User: The target is a TfoX N-terminal domain-containing protein from Acetobacteraceae, possibly just one domain. Where does the starting antibody Fv sit on it?

Target: MRQPDRLADLVVELLDPLGPVSARRMFGGVGLFHRGLMFGLIVRDELFLKAGAANLAAFEAAGEAAFSYETRTGTHTLRSYWRCPPDLLDDGETFRDWARKAIEAATEASRAKPKAPRRRATGP

Starting Fv: VH: DVQLVESGGGLVQPGGSRKLSCSASGFTFSSSSMHWVRQAPEKGLEWVAYIGSGGDSKYYADTVKGRFTISRDDPKNTLFLQMTSLRSEDTAMYYCVRIGVTKSGEDVFFWGQGTTLTVSS VL: DIVMTQATSSVPVTPGESVSISCRSSKSLLGYGSYLFLYWFLQRPGQSPQLLIYRGSKRASGVPDRFSGSGSGTAFTLTISRLEAEDVGVYYCMQDLESPVTFGAGTKLELK

Predicted complex (target, then binder):
Amino acid sequence: MRQPDRLADLVVELLDPLGPVSARRMFGGVGLFHRGLMFGLIVRDELFLKAGAANLAAFEAAGEAAFSYETRTGTHTLRSYWRCPPDLLDDGETFRDWARKAIEAATEASRAKPKAPRRRATGP
Amino acid sequence: DVQLVESGGGLVQPGGSRKLSCSASGFTFSSSSMHWVRQAPEKGLEWVAYIGSGGDSKYYADTVKGRFTISRDDPKNTLFLQMTSLRSEDTAMYYCVRIGVTKSGEDVFFWGQGTTLTVSS
Amino acid sequence: DIVMTQATSSVPVTPGESVSISCRSSKSLLGYGSYLFLYWFLQRPGQSPQLLIYRGSKRASGVPDRFSGSGSGTAFTLTISRLEAEDVGVYYCMQDLESPVTFGAGTKLELK
């Protein structure tokens, strides 16, 4: 385990003007939610934001990368979450703009999916 | 205009119970993590308890674990510390603390004036 | 929990001199964006603590420029240049990288 993540508290406070954002501890990290939709992910003290067609180019222009992790079979990449430029945490207005677009990306992804709840894969 | 006002201290016998309150204003309480920090007479600062925004995450110092419970009432902008099985070493000034950040990203710390708990026969 | 150690408990000082106060952490305080989650407070007699330095080296609003912070992932220094009489009190380092927040034991500055 996993120690509480101060970054999650910082992000929730910075995003307060966007309305209710919540952090939920999950296996391996922290999920950031707005109105029930995950738009952010914190893993190993790094922040990743949901990317879709409208905001992906901004991550690429900033030189950031999609979230990836190592398994015994190699490196796996989750292309819907991209690393937030760390410097944005010192620039709350710009950070909120990036977060807003991530929330929009999460909303668009939710509209494209069938609304059938599935149990999360059990982790024990 | 952040204000944090503690209350509920006073004299309590060993083994007794006491509930401290902290009234908050001037910031969005429900989005803030909150802390209790105490200071025994002529001693340093000791963190006591933490509660996250939303109240789902709580942590306690080992010295109080199992005896103290932190809680919050977000509609009333109030933080609580329920203390039981009090000991003389719990005698201290208890501070309500907000550790937060400005909209521009500057870290801020706000401390109440404190409320004194004395545990004595 | 992250242990914060201030090895020196008291330092006698004279106004006008420069003074350095040290703090060590049991774990690196480097977080996201290479920020040091290390903070310095001054508690003057009879008062609540006052934030001086956040994130290792950033001066809090209203804090005079004679206060500066420096350090690496586990070793930190607060420096006061041209010390004023009102700078006496107890200085605490604190980490806020992860809960629980933890403090050093404090270093007291006293006039000689």

Advisor: The heavy chain lies along a helix bearing target D9, E13 and D16, while the light chain meets target R6 and a patch around L47, P86 and D90. Numbering is sequential along each chain. All structures and binding outcomes here are computed, not measured.

User: Would you expect heavy G52S + light G31I to destabilise the complex?

Advisor: No, it is predicted to be stabilised, and this becomes the working design. In CDR-L1, I31 rests against target D45, where glycine had no lasting contact, and light Y35 gains a hold on target P86. Heavy 52 stays out of steady contact, though an indirect contribution is possible.

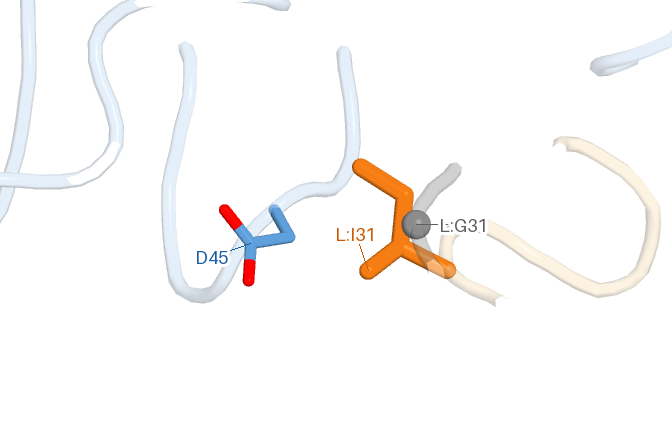
Light G31I beside target D45, with the old residue gray, the new orange and target residues blue. These views use one predicted model apiece and draw its polar contacts as dashes; the text counts only contacts that most of the models share.

User: What does heavy G100D + light L97H do to the strength of the complex?

Advisor: It greatly weakens it in the prediction. Both original residues graze target R6, but the variant cannot be placed reliably, so contacts offer no explanation.

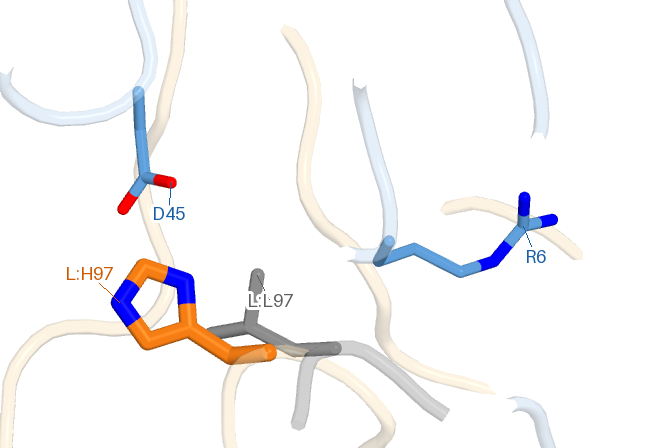
Light L97H with target R6 and D45.

User: Up, down, or flat: binding after heavy S52G + light I31L?

Advisor: Down, as modelled. Heavy 52 still lacks a partner and leucine still meets target D45, but light Y35 loses its backbone partners at target P86 and D90. Isoleucine's shape may position the loop better.

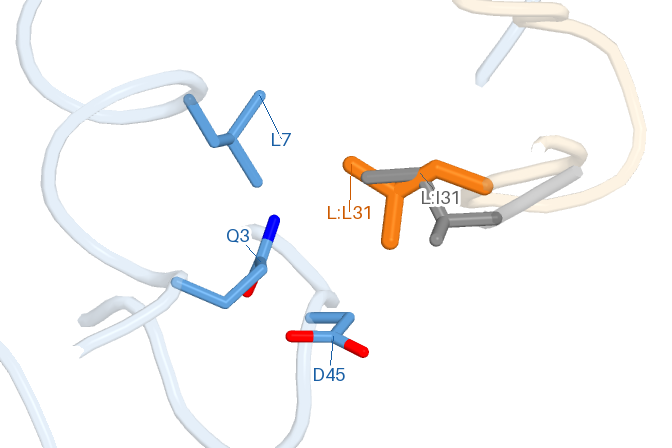
Light I31L with target Q3, L7 and D45.

User: Is binding impaired by heavy G100I + heavy T102Q + light D96G + light L97Y?

Advisor: Yes, predicted binding is severely impaired. Heavy Q102 and light Y97 gain contacts, but light 96 loses its salt bridge to target R6. The antibody shifts, breaking CDR-H1 hydrogen bonds to target D9, E13 and D16.

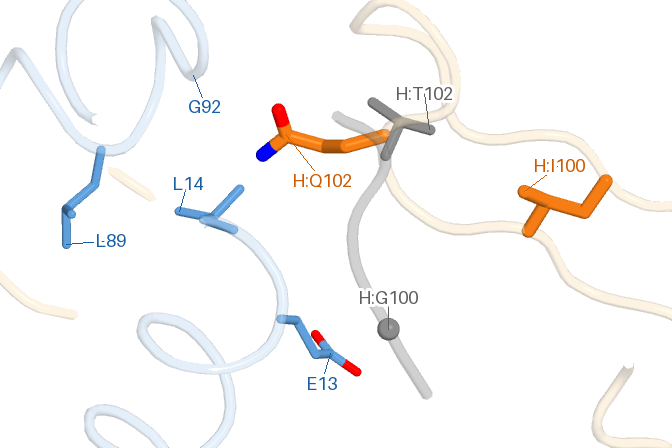
Heavy T102Q + G100I with target E13, L14, L89 and G92.

User: Would heavy R98L + light F37R be preferred over the working design?

Advisor: No, the working design is predicted to bind better. Leucine cannot keep heavy R98's salt bridge to target E13, and light R37 puts a positive charge against target R6, where a neutral ring lay. The antibody again shifts.

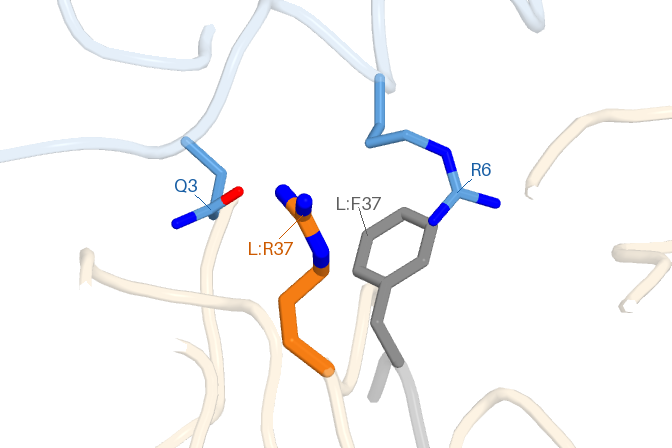
Light F37R with target Q3 and R6.

User: Would you expect heavy Y59L + heavy G105T to destabilise the complex?

Advisor: Yes, the predicted loss is large. Heavy 59 trades a hydrogen bond to target D5 for contact with M1, while T105 finds no steady partner where glycine brushed the surface. Hydrogen bonds to target D9 and E13 also disappear.

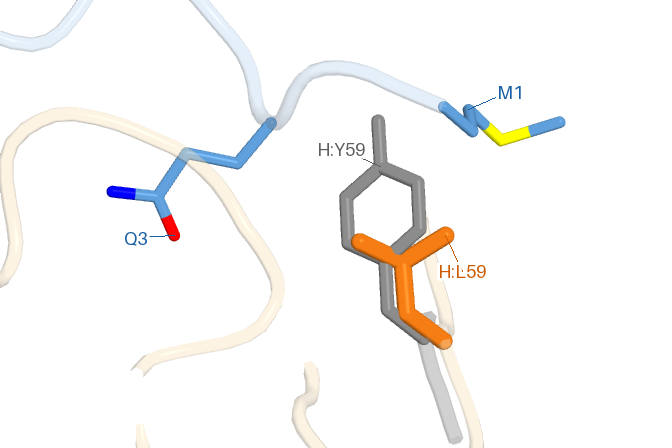
Heavy Y59L with target M1 and Q3, the old binder overlaid on the new pose.

User: What does light K58N + light L97Y do to the complex's strength?

Advisor: It sharply lowers the computed strength. Y97 forms a hydrogen bond to target D45 that leucine could not, but neutral N58 gives up CDR-L2 lysine's salt bridge to target D90. Either replacement could be responsible.

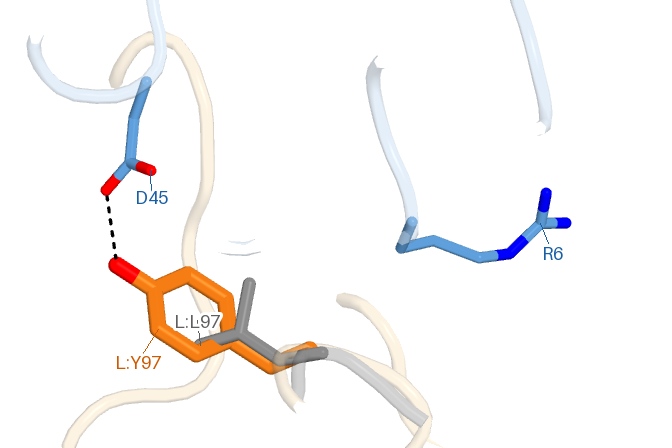
Light L97Y with target R6 and D45.

User: Up, down, or flat after heavy I99E + light L97Y + light E98W + light S99D?

Advisor: Predicted binding is far down. Heavy E99 gains a salt bridge to target R6, but light 98 exchanges its own with target R2 for contact with M1. CDR-H3 also lets go of target P17 and G92.

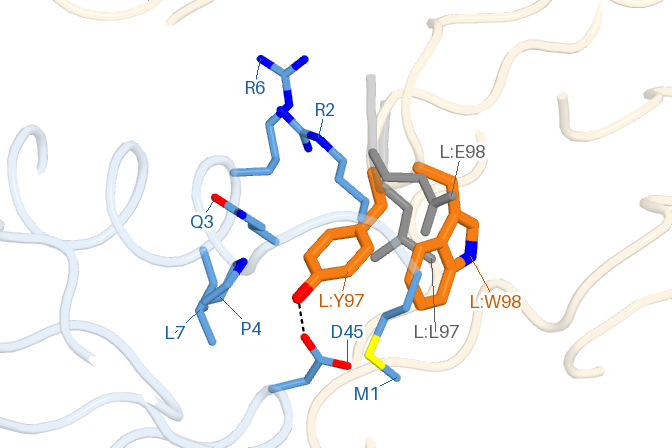
Light L97Y + E98W with target M1, R2, R6 and D45.

User: Is binding impaired by light K27E + light G33R?

Advisor: No, predicted binding is enhanced, and both replacements carry forward. The contacts do not clearly say why. Neither CDR-L1 position had a steady partner, E27 still has none, and R33 approaches the like-charged target R83. Elsewhere, heavy Y50 and Y59 settle against target P4.

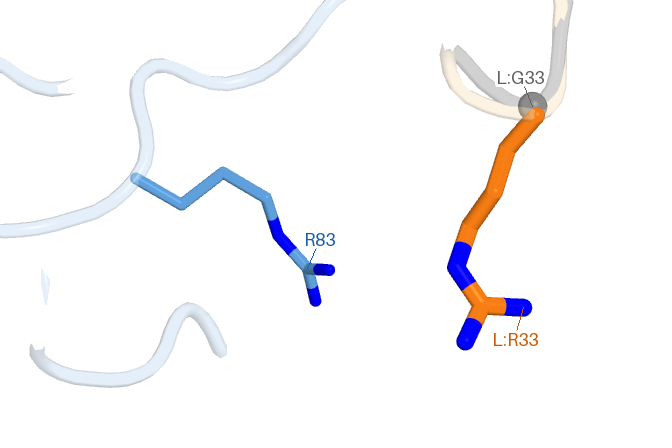
Light G33R with target R83.

User: Would heavy S33A + heavy S57W + heavy Y59Q + light D96G be preferred over the working design?

Advisor: Yes, it is expected to bind better and becomes the working design. In CDR-H2, W57 spreads over target Q3 and R25 and hydrogen-bonds to D5, where serine held nothing. Heavy A33 fits more closely against target D9. These gains may outweigh Q59's looser contact and the loss of light D96's salt bridge to target R6, although no replacement is tested alone.

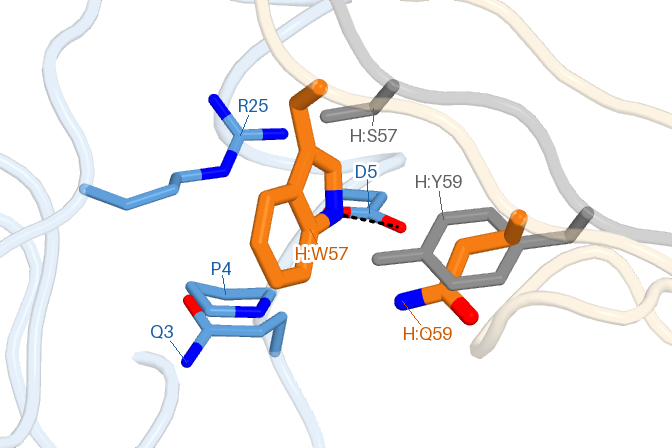
Heavy Y59Q + S57W with target Q3, P4, D5 and R25.

User: Would you expect heavy S31T + light R33P to destabilise the complex?

Advisor: Yes, modelled stability falls. Heavy T31 still touches target D16 but loses serine's hydrogen bond. Light R33 now has a salt bridge to target E64 in the working design, and proline gives that up while staying against P86.

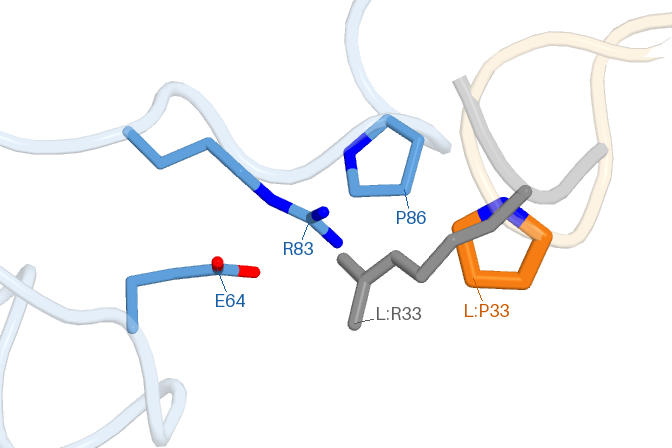
Light R33P with target E64, R83 and P86.

User: What does heavy R98K + heavy V101Y + light Y32V + light Y39W do to the complex?

Advisor: It is predicted to weaken it greatly, leaving no trustworthy placement. In the working design, heavy V101 nestles among target L10, E13 and L14, and light Y32 hydrogen-bonds to the target backbone at L47 and C84. Crowding the former site and underfilling the latter are plausible causes.

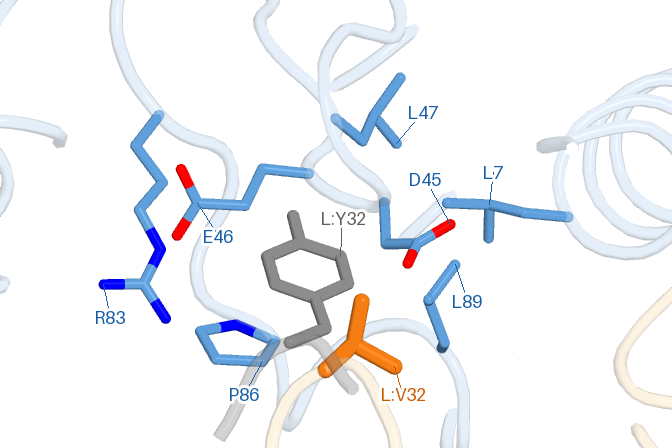
Light Y32V with target E46, L47, R83, P86 and L89.

User: Up, down, or flat after heavy I99Y + heavy V101W + light I31K + light L97E?

Advisor: Far down in the prediction, with the new contacts uncertain. Heavy I99 and V101 already lie against the target helix, so large rings may not fit, but the light replacements could also matter.

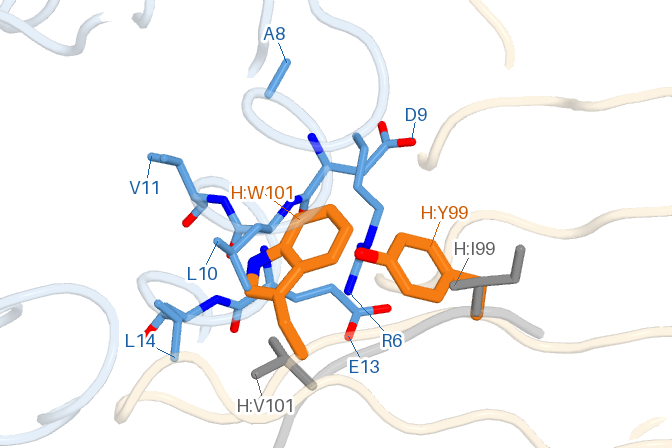
Heavy V101W + I99Y with target R6, L10, E13 and L14, the variant overlaid on the earlier pose.

User: Is binding impaired by heavy W57R + heavy S104G + light Y32L + light E98S?

Advisor: Yes, computed binding is impaired. Heavy R57 pairs with target D5 and D9, and G104 keeps the backbone bond to target G92. However, tryptophan's packing is gone, light L32 lacks tyrosine's hydrogen bonds, and light S98 loses the salt bridge to target R2. The new charge pairs apparently do not compensate.

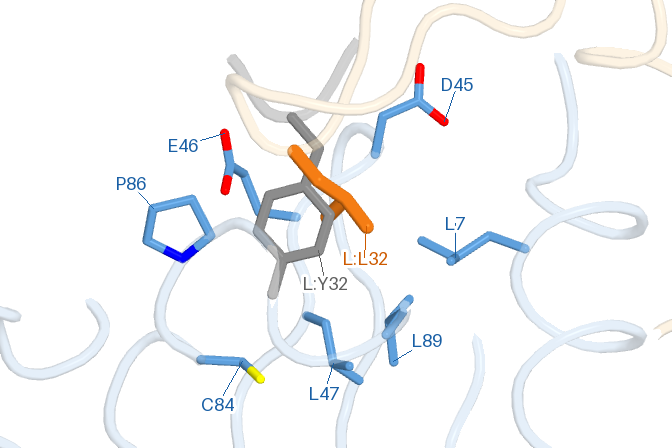
Light Y32L with target L7, E46, L47, C84 and L89.

User: Would heavy A33P + heavy Y50S + heavy G100Y + heavy T102S be preferred?

Advisor: No, the working design is predicted to bind far better, and the variant has no dependable orientation. Serine probably cannot match Y50's reach to target D9 and R25, while proline at 33 or tyrosine at 100 may distort loops lying close to the helix.

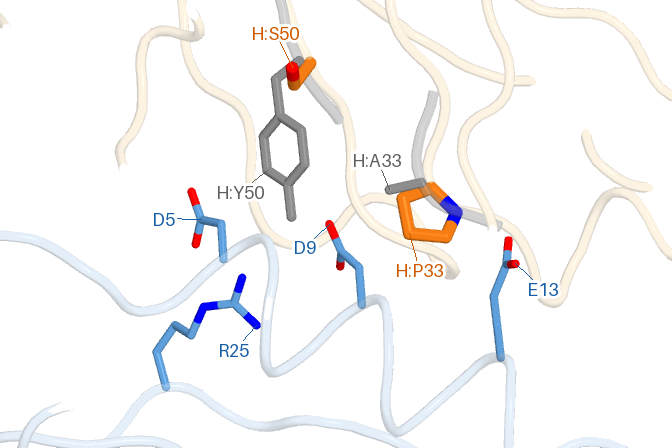
Heavy Y50S + A33P with target D5, D9, E13 and R25, the variant overlaid on the earlier pose.

User: Which design comes out best overall?

Advisor: The one carrying heavy S33A + G52S + S57W + Y59Q and light K27E + G31I + G33R + D96G. It is predicted to bind far better than the start, with a confidently modelled interface.

Final Fv: VH: DVQLVESGGGLVQPGGSRKLSCSASGFTFSSSAMHWVRQAPEKGLEWVAYISSGGDWKQYADTVKGRFTISRDDPKNTLFLQMTSLRSEDTAMYYCVRIGVTKSGEDVFFWGQGTTLTVSS VL: DIVMTQATSSVPVTPGESVSISCRSSESLLIYRSYLFLYWFLQRPGQSPQLLIYRGSKRASGVPDRFSGSGSGTAFTLTISRLEAEDVGVYYCMQGLESPVTFGAGTKLELK

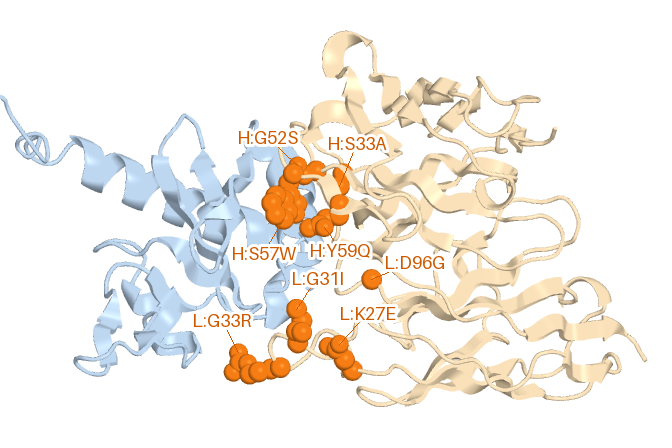
The final complex, with the target pale blue, the binder pale orange and changed side chains as orange spheres.

User: What does this target want from a binder?

Advisor: Along the target helix, the predictions favor hydrogen-bond donors at heavy T28, S31, S32 and Y50, a positive heavy R98 facing target E13, and compact residues at heavy 33, 100 and 101. They favor aromatics that both pack and hydrogen-bond at heavy W57 and light Y32, with isoleucine at light 31. Complementary charges complete the interface: light R33 with target E64, light R55 and K58 with target D90, light E98 with target R2, and heavy D107 with target R6.

They disfavor variants with bulk at heavy 100 or 101, a positive charge at light 37, or replacements of light Y32 or L97. Because every variant combines replacements, these preferences for single positions remain inferences.